Scientist: The target is limonene-1,2-epoxide hydrolase from Pseudonocardiaceae, possibly just one domain of it: MARQFGLLHRLYTECEVEITNIATNGEVVLTERFDVIRRGNWSARFWVCGTFVVRGGRVVLWRDYYDQAAFLGSCLAGVGRVAVAGVRGKR

The starting binder is a nanobody: EVQLVESGGGLVQPGGSLRLSCAASDYLSSFLLMGWYRQAPGKGREFVAAILLNGSTDYADSVKGRFTISRDNSKNTVYLQMNSLRAEDTAVYYCAAERLGGGLYSYWGQGTQVTVSS

Backbone model:
């Protein structure tokens, strides 16, 4: 599966993409990036390797690969940061 | 909201040249790719040229060697230099851009008319 939509989109309201590397071979575009997803004060940042096929100026195929355990860990760390901020905001 | 505004279209004789400009309302580095499409009367929109974030370019076969896509990041502008124009290049030219986020976000300009006739 190139990318998990649906369930992932229900977790966040914003997504920022930080492309760290991009390379091409013909129509194939390879990206290394970090995606940062956010909902209110919650956020999670996770490493993604993505492959695109670009034809006629359009993306005709998009596949993302990321470690689901690392993704879940980033989500849990985000929960922890919100919880710590809430404790500190209480006197 | 991203806006793309094309300019530089006009009437030109066969063999002439035009340079189209596409000014973006955001930094060009925020787009994975930008490009040009064209649509002649009674025809579908066809790909002309594209430039990727890393500077790699691609062209439709019909324009290779005659058209050059380029960009100026300091002006947030993408250009299409069109040389050796022919009657079949007559069309409305559209600028387009794609950005990565939670999905692919596509943005289109309103188009600029290019007419090649004697």
């Amino acid at each position: 599966m190139a990318r998990q939509f649906g369930l992932l989109h229900r977790l966040y309201t914003e997504c920022e993409v930080e492309i760290t590397n991009i390379a091409t071979n013909g129509e194939v575009v390879l990206t290394e990036r970090f995606d940062v997803i956010r909902r209110g004060n919650w956020s999670a940042r996770f490493w993604v390797c993505g492959t695109f096929v670009v034809r006629g100026g359009r993306v005709v195929l998009w596949r993302d690969y990321y470690d689901q355990a690392a993704f879940l860990g980033s989500c849990l760390a985000g929960v922890g940061r919100v919880a710590v901020a809430g404790v500190r905001g209480k006197r | 909201e991203v806006q793309l505004v094309e300019s530089g279209g006009g009437l030109v004789q066969p063999g002439g040249s035009l340079r189209l400009s596409c000014a973006a309302s955001d930094y060009l580095s925020s787009f994975l790719l930008m490009g040009w499409y064209r649509q002649a009367p009674g025809k579908g929109r066809e790909f002309v040229a594209a430039i990727l974030l890393n500077g790699s370019t691609d062209y439709a076969d019909s324009v290779k060697g005659r058209f050059t896509i380029s960009r100026d990041n300091s002006k947030n502008t993408v250009y299409l230099q069109m040389n050796s124009l022919r009657a079949e290049d007559t069309a409305v030219y559209y600028c387009a851009a794609e950005r990565l986020g939670g999905g692919l976000y596509s943005y289109w300009g309103q188009g600029t008319q290019v007419t090649v006739s004697s």

With each chain numbered sequentially, where does the nanobody sit?

Colleague: On a largely hydrophobic patch of strands and their neighboring loops. In CDR1, Leu32 and Leu33 meet target Phe52 and Val54, respectively. CDR2 lies along target Ile19, Ile22, Thr24 and Val29, while CDR3 reaches target His9, Val17, Phe52, Val59 and Trp62. Framework residues Tyr37 and Phe47 cover the target's Gly56 and Gly57 loop. All the structures and effects here are computational predictions, judged at the interface rather than measured.

Scientist: What does the nanobody substitution Glu98 to Tyr do in CDR3?

Colleague: It is expected to hurt. Glu98 only grazes target Val59, and the tyrosine merely brushes target Gly57. Binder Tyr37 also loses its hydrogen bond to the target's Gly56 backbone, so the ring seems to disturb a neighbor while adding little.

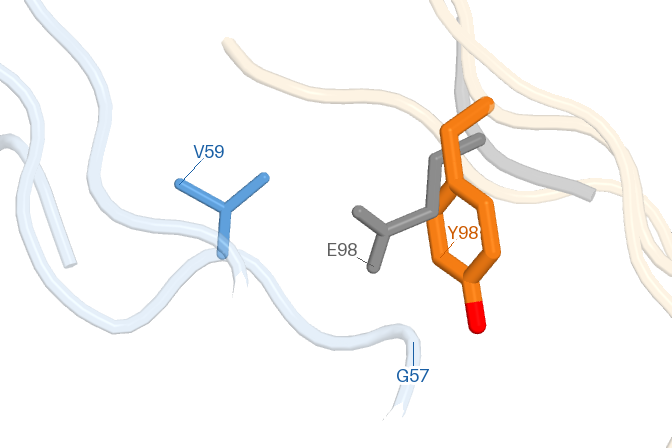
Glu98 to Tyr near target Gly57 and Val59, with the old side chain gray, the new one orange and target residues blue. The close-ups each come from a single predicted structure, whose polar contacts are dashed; the description keeps to bonds found in a majority of the models.

Scientist: And Leu104 to Ala, further along CDR3?

Colleague: That is predicted to be harmless, with no gain either. Alanine keeps target Val59 but cannot reach Trp62. Elsewhere, contacts shuffle: binder Leu32 leaves target Phe52, for instance, while binder Glu98 finds target Arg58. Such gains may offset the losses. The starting design remains the running best.

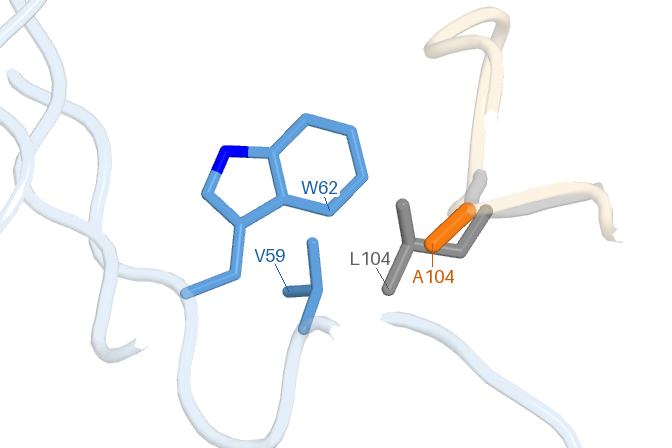
Leu104 to Ala beside target Val59 and Trp62.

Scientist: What about Leu32 to His in CDR1?

Colleague: This mutant is a far poorer predicted binder. Leucine rests against target Phe52, whereas with histidine the complex cannot be placed reliably. A polar ring plausibly suits these greasy surroundings badly.

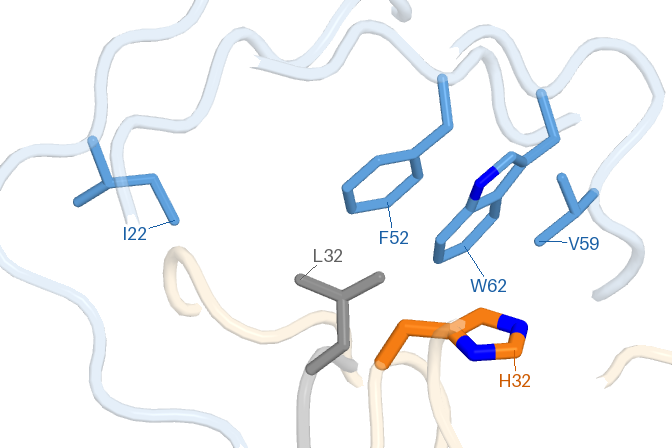
Leu32 to His among target Ile22, Phe52, Val59 and Trp62.

Scientist: Suppose Leu100 to Ile and Leu104 to Glu come together in CDR3?

Colleague: The pair is expected to hurt badly. Both leucines contact target Trp62, with Leu100 also against target Val17 and Phe52, and Leu104 against Val59. The mutant has no dependable binding arrangement. A carboxylate on that nonpolar surface is a suspect, but this pair alone cannot assign blame.

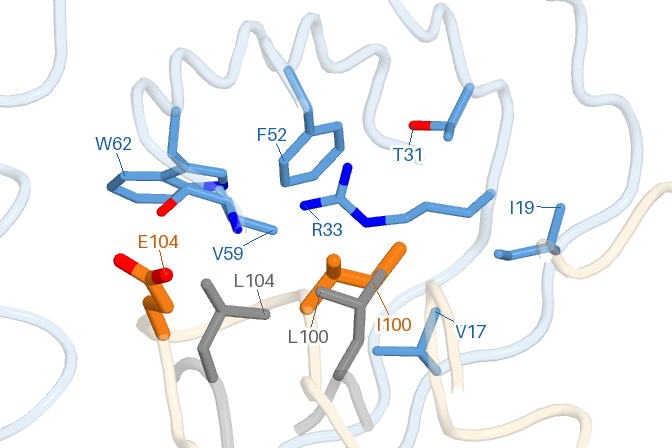
Leu100 to Ile and Leu104 to Glu near target Val17, Phe52, Val59 and Trp62.

Scientist: How about Leu53 to Lys in CDR2 with Gly101 to Ser in CDR3?

Colleague: Together they are predicted to be very harmful. Leu53 lies against target Ile19, and Gly101 skims target Cys15 and Val17; afterward, the docking is too uncertain to read. Either the new charge or the loss of glycine's flexibility could be responsible.

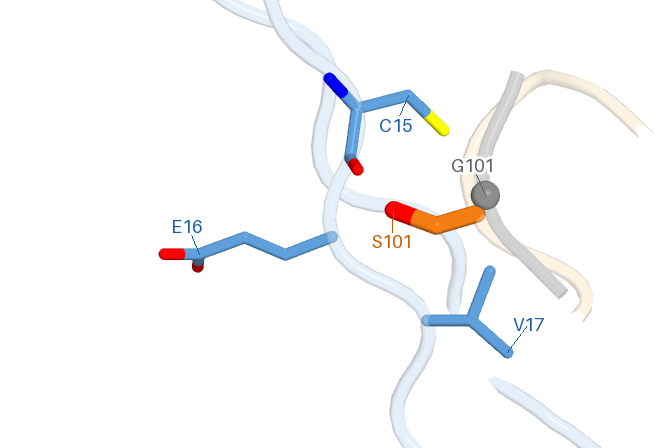
Gly101 to Ser near target Cys15, Glu16 and Val17, with the mutant laid onto the earlier design's pose.

Scientist: What happens with Leu100 to Tyr?

Colleague: It gives a poorer predicted binder. Leucine nestles among target Val17, Phe52 and Trp62, but the tyrosine mutant has no trustworthy pose. The longer, hydroxyl-tipped ring may not fit there.

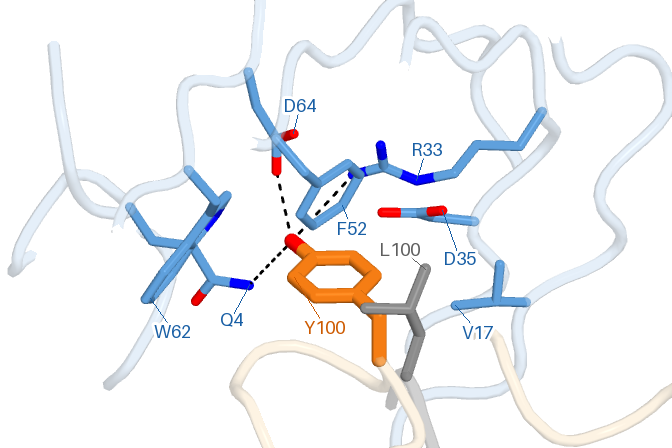
Leu100 to Tyr near target Val17, Arg33, Phe52 and Trp62.

Scientist: And Leu100 to Ile by itself?

Colleague: Alone, it is predicted to be harmless, though the running best stays unchanged. Isoleucine, similar in size and just as nonpolar, keeps target Val17, Phe52 and Trp62 and adds Arg33. That points to Glu104 as the likely problem in the earlier pair.

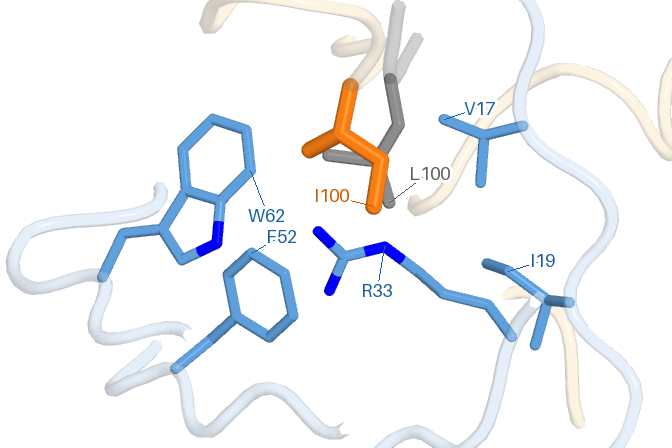
Leu100 to Ile among target Val17, Arg33, Phe52 and Trp62.

Scientist: What does Leu52 to Ile do in CDR2?

Colleague: It is expected to help, and this mutant becomes the running best. Either side chain contacts target Val29, but now binder Leu53 also meets target Ile22, and binder Ser56 settles against target Thr24. Branching closer to the backbone may seat the whole loop more snugly.

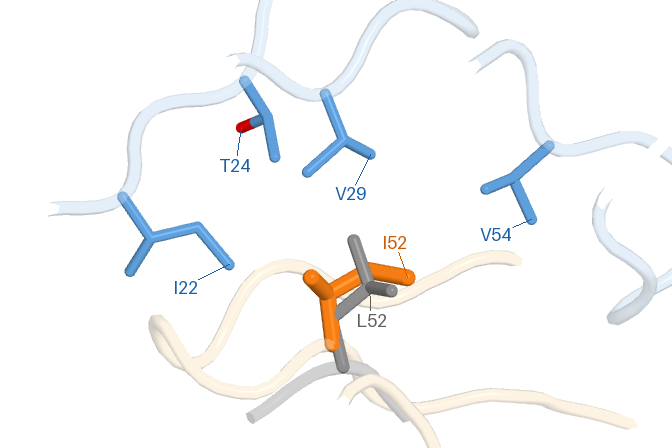
Leu52 to Ile near target Ile22, Thr24, Val29 and Val54.

Scientist: On that background, what about Ser56 to Arg in CDR2 with Leu104 to Phe?

Colleague: The combination is predicted to be harmful. Arginine trades serine's hydrogen bond with target Thr24 for one to the target's Gly26 backbone. Phenylalanine keeps target Val59 and Trp62 and reaches Phe52, which binder Leu32 loses. The ring may crowd its neighbor, but the two substitutions' effects cannot be separated.

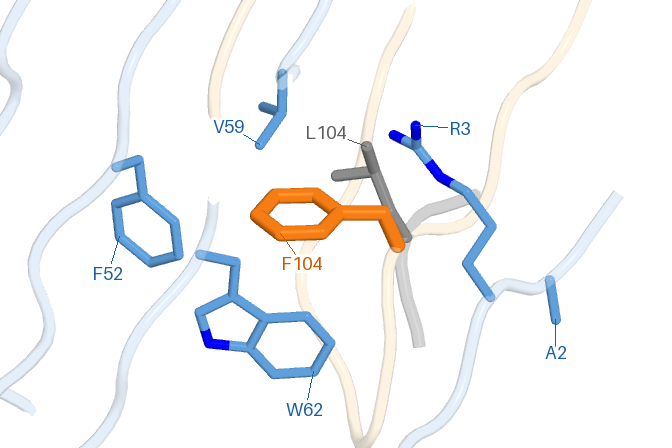
Leu104 to Phe near target Phe52, Val59 and Trp62.

Scientist: How does Leu32 to Phe fare?

Colleague: It makes a better predicted binder and is carried forward with Ile52. Where leucine contacts target Phe52, phenylalanine spreads across target Ile19, Ile22, Val29, Phe52 and Val59. A broad nonpolar ring appears to fill this hollow, and the contrast with histidine suggests that being aromatic is not enough.

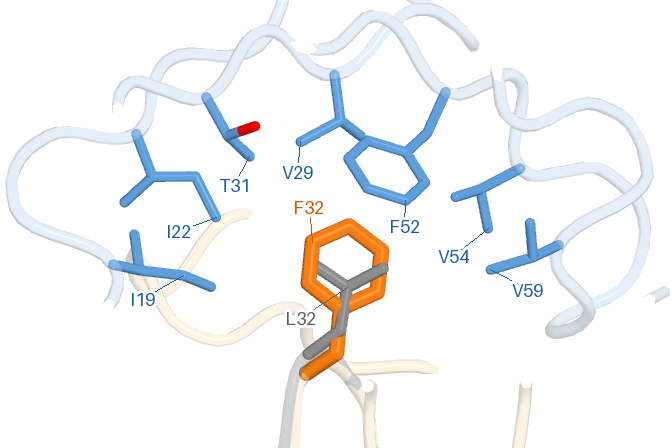
Leu32 to Phe among target Ile19, Ile22, Val29, Phe52 and Val59.

Scientist: What about Gly101 to Ile?

Colleague: That is expected to hurt severely. In the running best, the Gly101 backbone hydrogen-bonds to target Arg3. Isoleucine loses that bond and only brushes target Cys15 and Val17. Binder Phe32, Leu33 and Tyr37 each give up a contact too, suggesting that the loop needs glycine's freedom to sit properly.

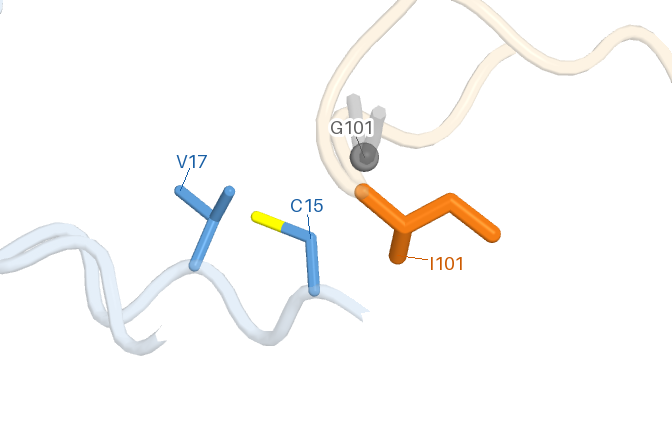
Gly101 to Ile beside target Cys15 and Val17.

Scientist: And next door, Gly102 to Ser?

Colleague: It is predicted to be harmless but no improvement, so glycine stays. By now Gly102 only skims target Arg3, Tyr12 and Cys15, and serine stays just as loosely near the last two. It is probably too short to engage them.

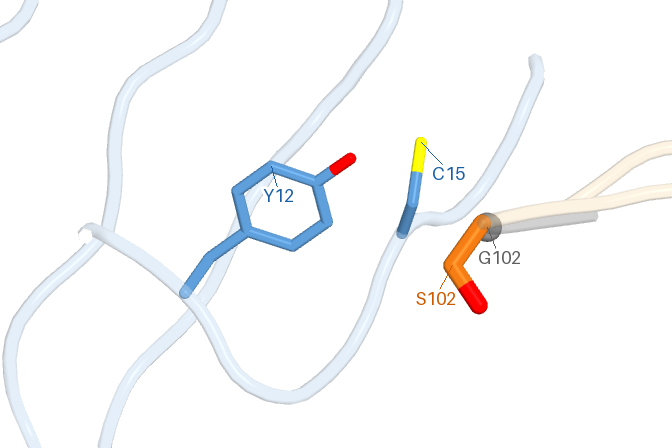
Gly102 to Ser near target Tyr12 and Cys15.

Scientist: What does Leu33 to Phe do in CDR1?

Colleague: The result is a poorer predicted binder. Leucine contacts target Val54 and Gly57, while phenylalanine keeps only Gly57. Binder Phe32 also loses target Ile19, and binder Tyr37 its bond to the target's Gly56 backbone. The ring seems too bulky beside this loop.

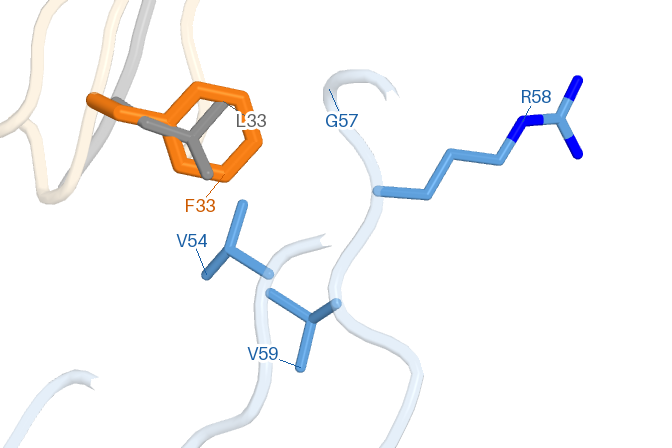
Leu33 to Phe near target Val54, Gly57, Arg58 and Val59.

Scientist: How about Leu100 to Thr?

Colleague: It is predicted to be very harmful. Leucine's fit against target Val17, Phe52 and Trp62 gives way to a complex with no reliable placement. Since isoleucine is tolerated, branching is an unlikely cause; threonine is probably too small and polar.

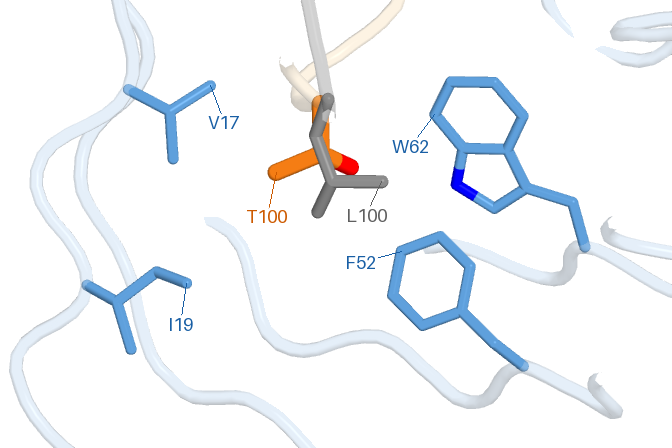
Leu100 to Thr among target Val17, Ile19, Phe52 and Trp62.

Scientist: And Ile52 to His?

Colleague: This substitution is expected to hurt. Isoleucine sits against target Thr24 and Val29, whereas histidine keeps Thr24 but swaps Val29 for Val54. Binder Leu33 loses that same target Val54, and binder Phe32 loses target Ile19, so the polar ring may be displacing useful hydrophobic packing.

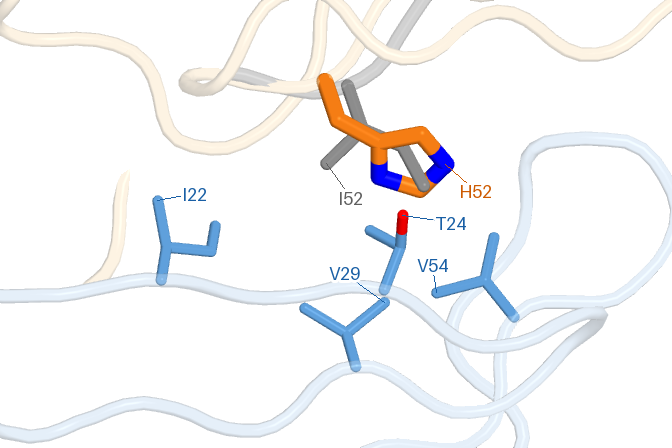
Ile52 to His near target Ile22, Thr24, Val29 and Val54.

Scientist: What happens with Gly102 to Arg plus Gly103 to Lys?

Colleague: The pair is predicted to be helpful, and both join the running best. Unlike the loosely placed glycine, Arg102 lies along target His9, Tyr12 and Thr13. It hydrogen-bonds to the backbone of target His9 and Tyr12, and its own backbone bonds to His9. Lys103, like the glycine before it, just grazes target Arg3 and Trp62. The contacts point to arginine, although neither substitution appears alone.

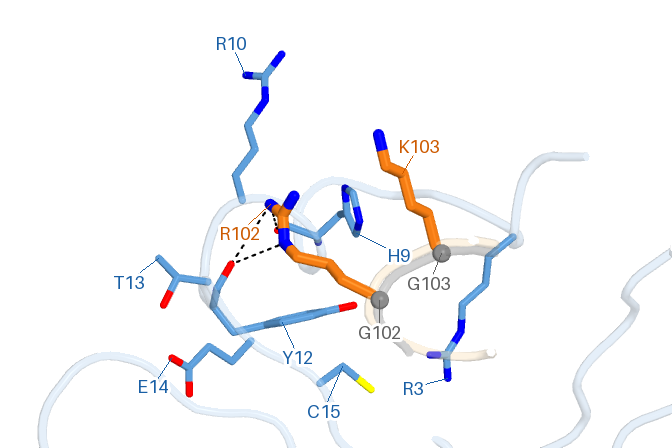
Gly102 to Arg and Gly103 to Lys near target Arg3, His9, Tyr12 and Thr13.

Scientist: What about Asn54 to Ser in CDR2?

Colleague: It is expected to make little difference, and Asn54 stays. Both residues contact target Ile22. Serine adds a hydrogen bond to target Thr24, and binder Ile52 regains target Val29, but the contacts don't explain why this brings no benefit.

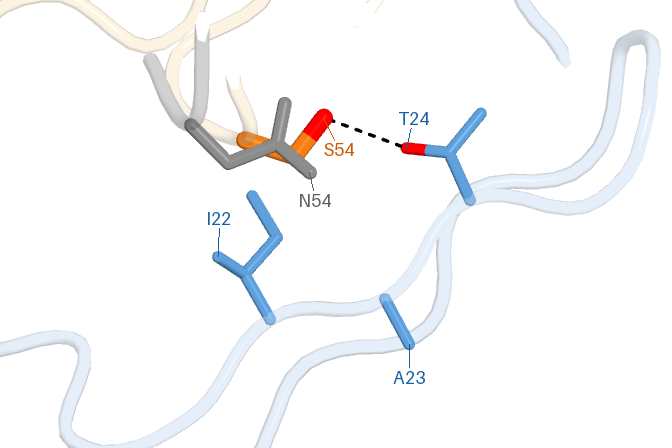
Asn54 to Ser beside target Ile22, Ala23 and Thr24.

Scientist: Suppose Arg102 to Lys comes with Leu104 to Thr?

Colleague: That mutant is a much poorer predicted binder. Lysine keeps the positive charge but loses arginine's hydrogen bonds, contacting only target Tyr12. Threonine hardly reaches target Val59 and Trp62, which leucine covers along with target Met1. Both positions lose contact, so either or both could account for the drop.

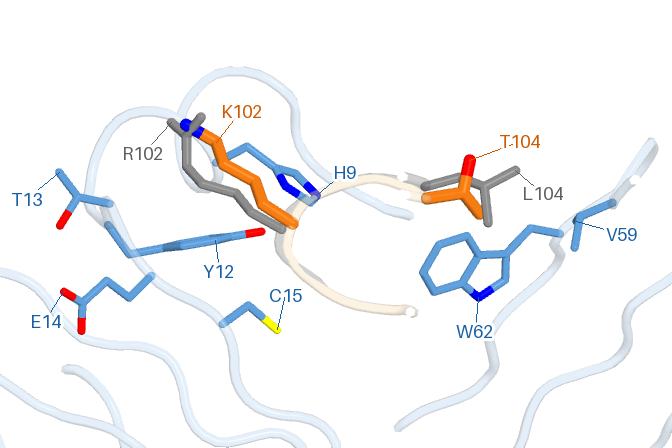
Arg102 to Lys and Leu104 to Thr near target His9, Tyr12, Val59 and Trp62.

Scientist: And Arg102 to Phe?

Colleague: It is expected to hurt. Phenylalanine still leans against target Tyr12, but the hydrogen bonds and the contacts with target His9 and Thr13 disappear. With Lys103 unchanged, this supports a role for arginine itself, probably through a guanidinium group that can bond to backbone carbonyls as a phenyl ring cannot.

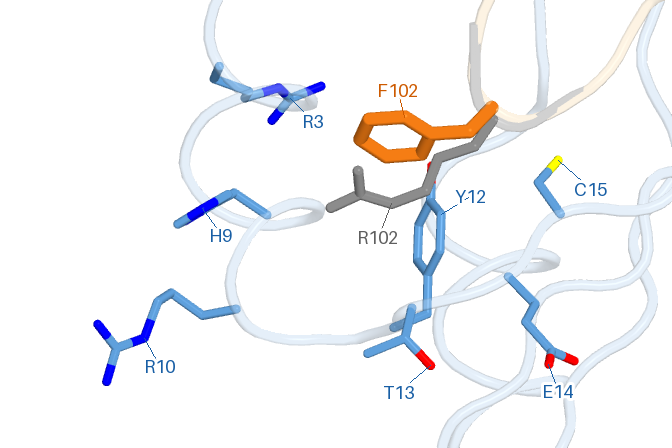
Arg102 to Phe near target His9, Tyr12 and Thr13.

Scientist: Which design comes out best overall?

Colleague: The one carrying Leu32 to Phe, Leu52 to Ile, Gly102 to Arg and Gly103 to Lys. It is a far better predicted binder than the start, with a confidently modelled interface: EVQLVESGGGLVQPGGSLRLSCAASDYLSSFFLMGWYRQAPGKGREFVAAIILNGSTDYADSVKGRFTISRDNSKNTVYLQMNSLRAEDTAVYYCAAERLGRKLYSYWGQGTQVTVSS

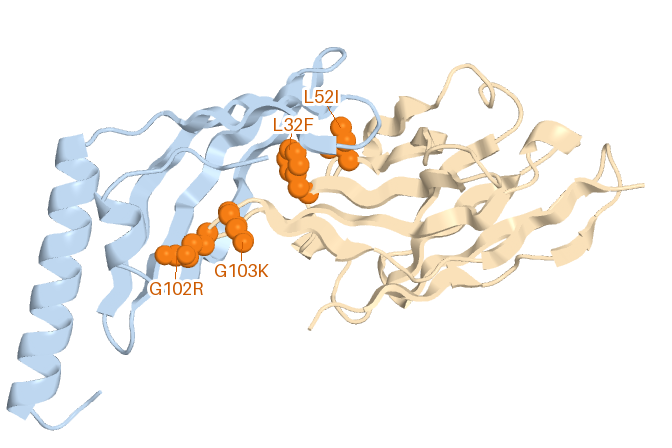
The whole final complex, with the target pale blue, the binder pale orange and the side chains that differ from the start as orange spheres.

Scientist: So what does this target want from a binder?

Colleague: The predictions favor a well-fitted hydrophobic center with hydrogen bonds around it. That means phenylalanine at binder position 32, in the hollow by target Ile22, Val29, Phe52 and Val59, and leucine or isoleucine at 100, against target Val17, Phe52 and Trp62. Binder positions 33 and 52 do best with leucine and isoleucine, respectively. Leucine at 104 covers target Val59 and Trp62, although alanine is tolerated in the starting design.

Around that center, the predictions favor arginine at binder position 102, reaching the backbone of target His9 and Tyr12, and glycine at 101, bonding to target Arg3. The best design also keeps binder Tyr37 bonded to the target's Gly56 and Gly57 backbone, binder Ser56 to target Thr24, and binder Glu98 to the target's Val59 backbone.

In the binder, they argue against histidine at 32 or 52, threonine or tyrosine at 100, bulky rings at 33 or 98, and a large side chain at 101. Polar or charged residues at 104 also look unfavorable, though that evidence comes only from paired substitutions.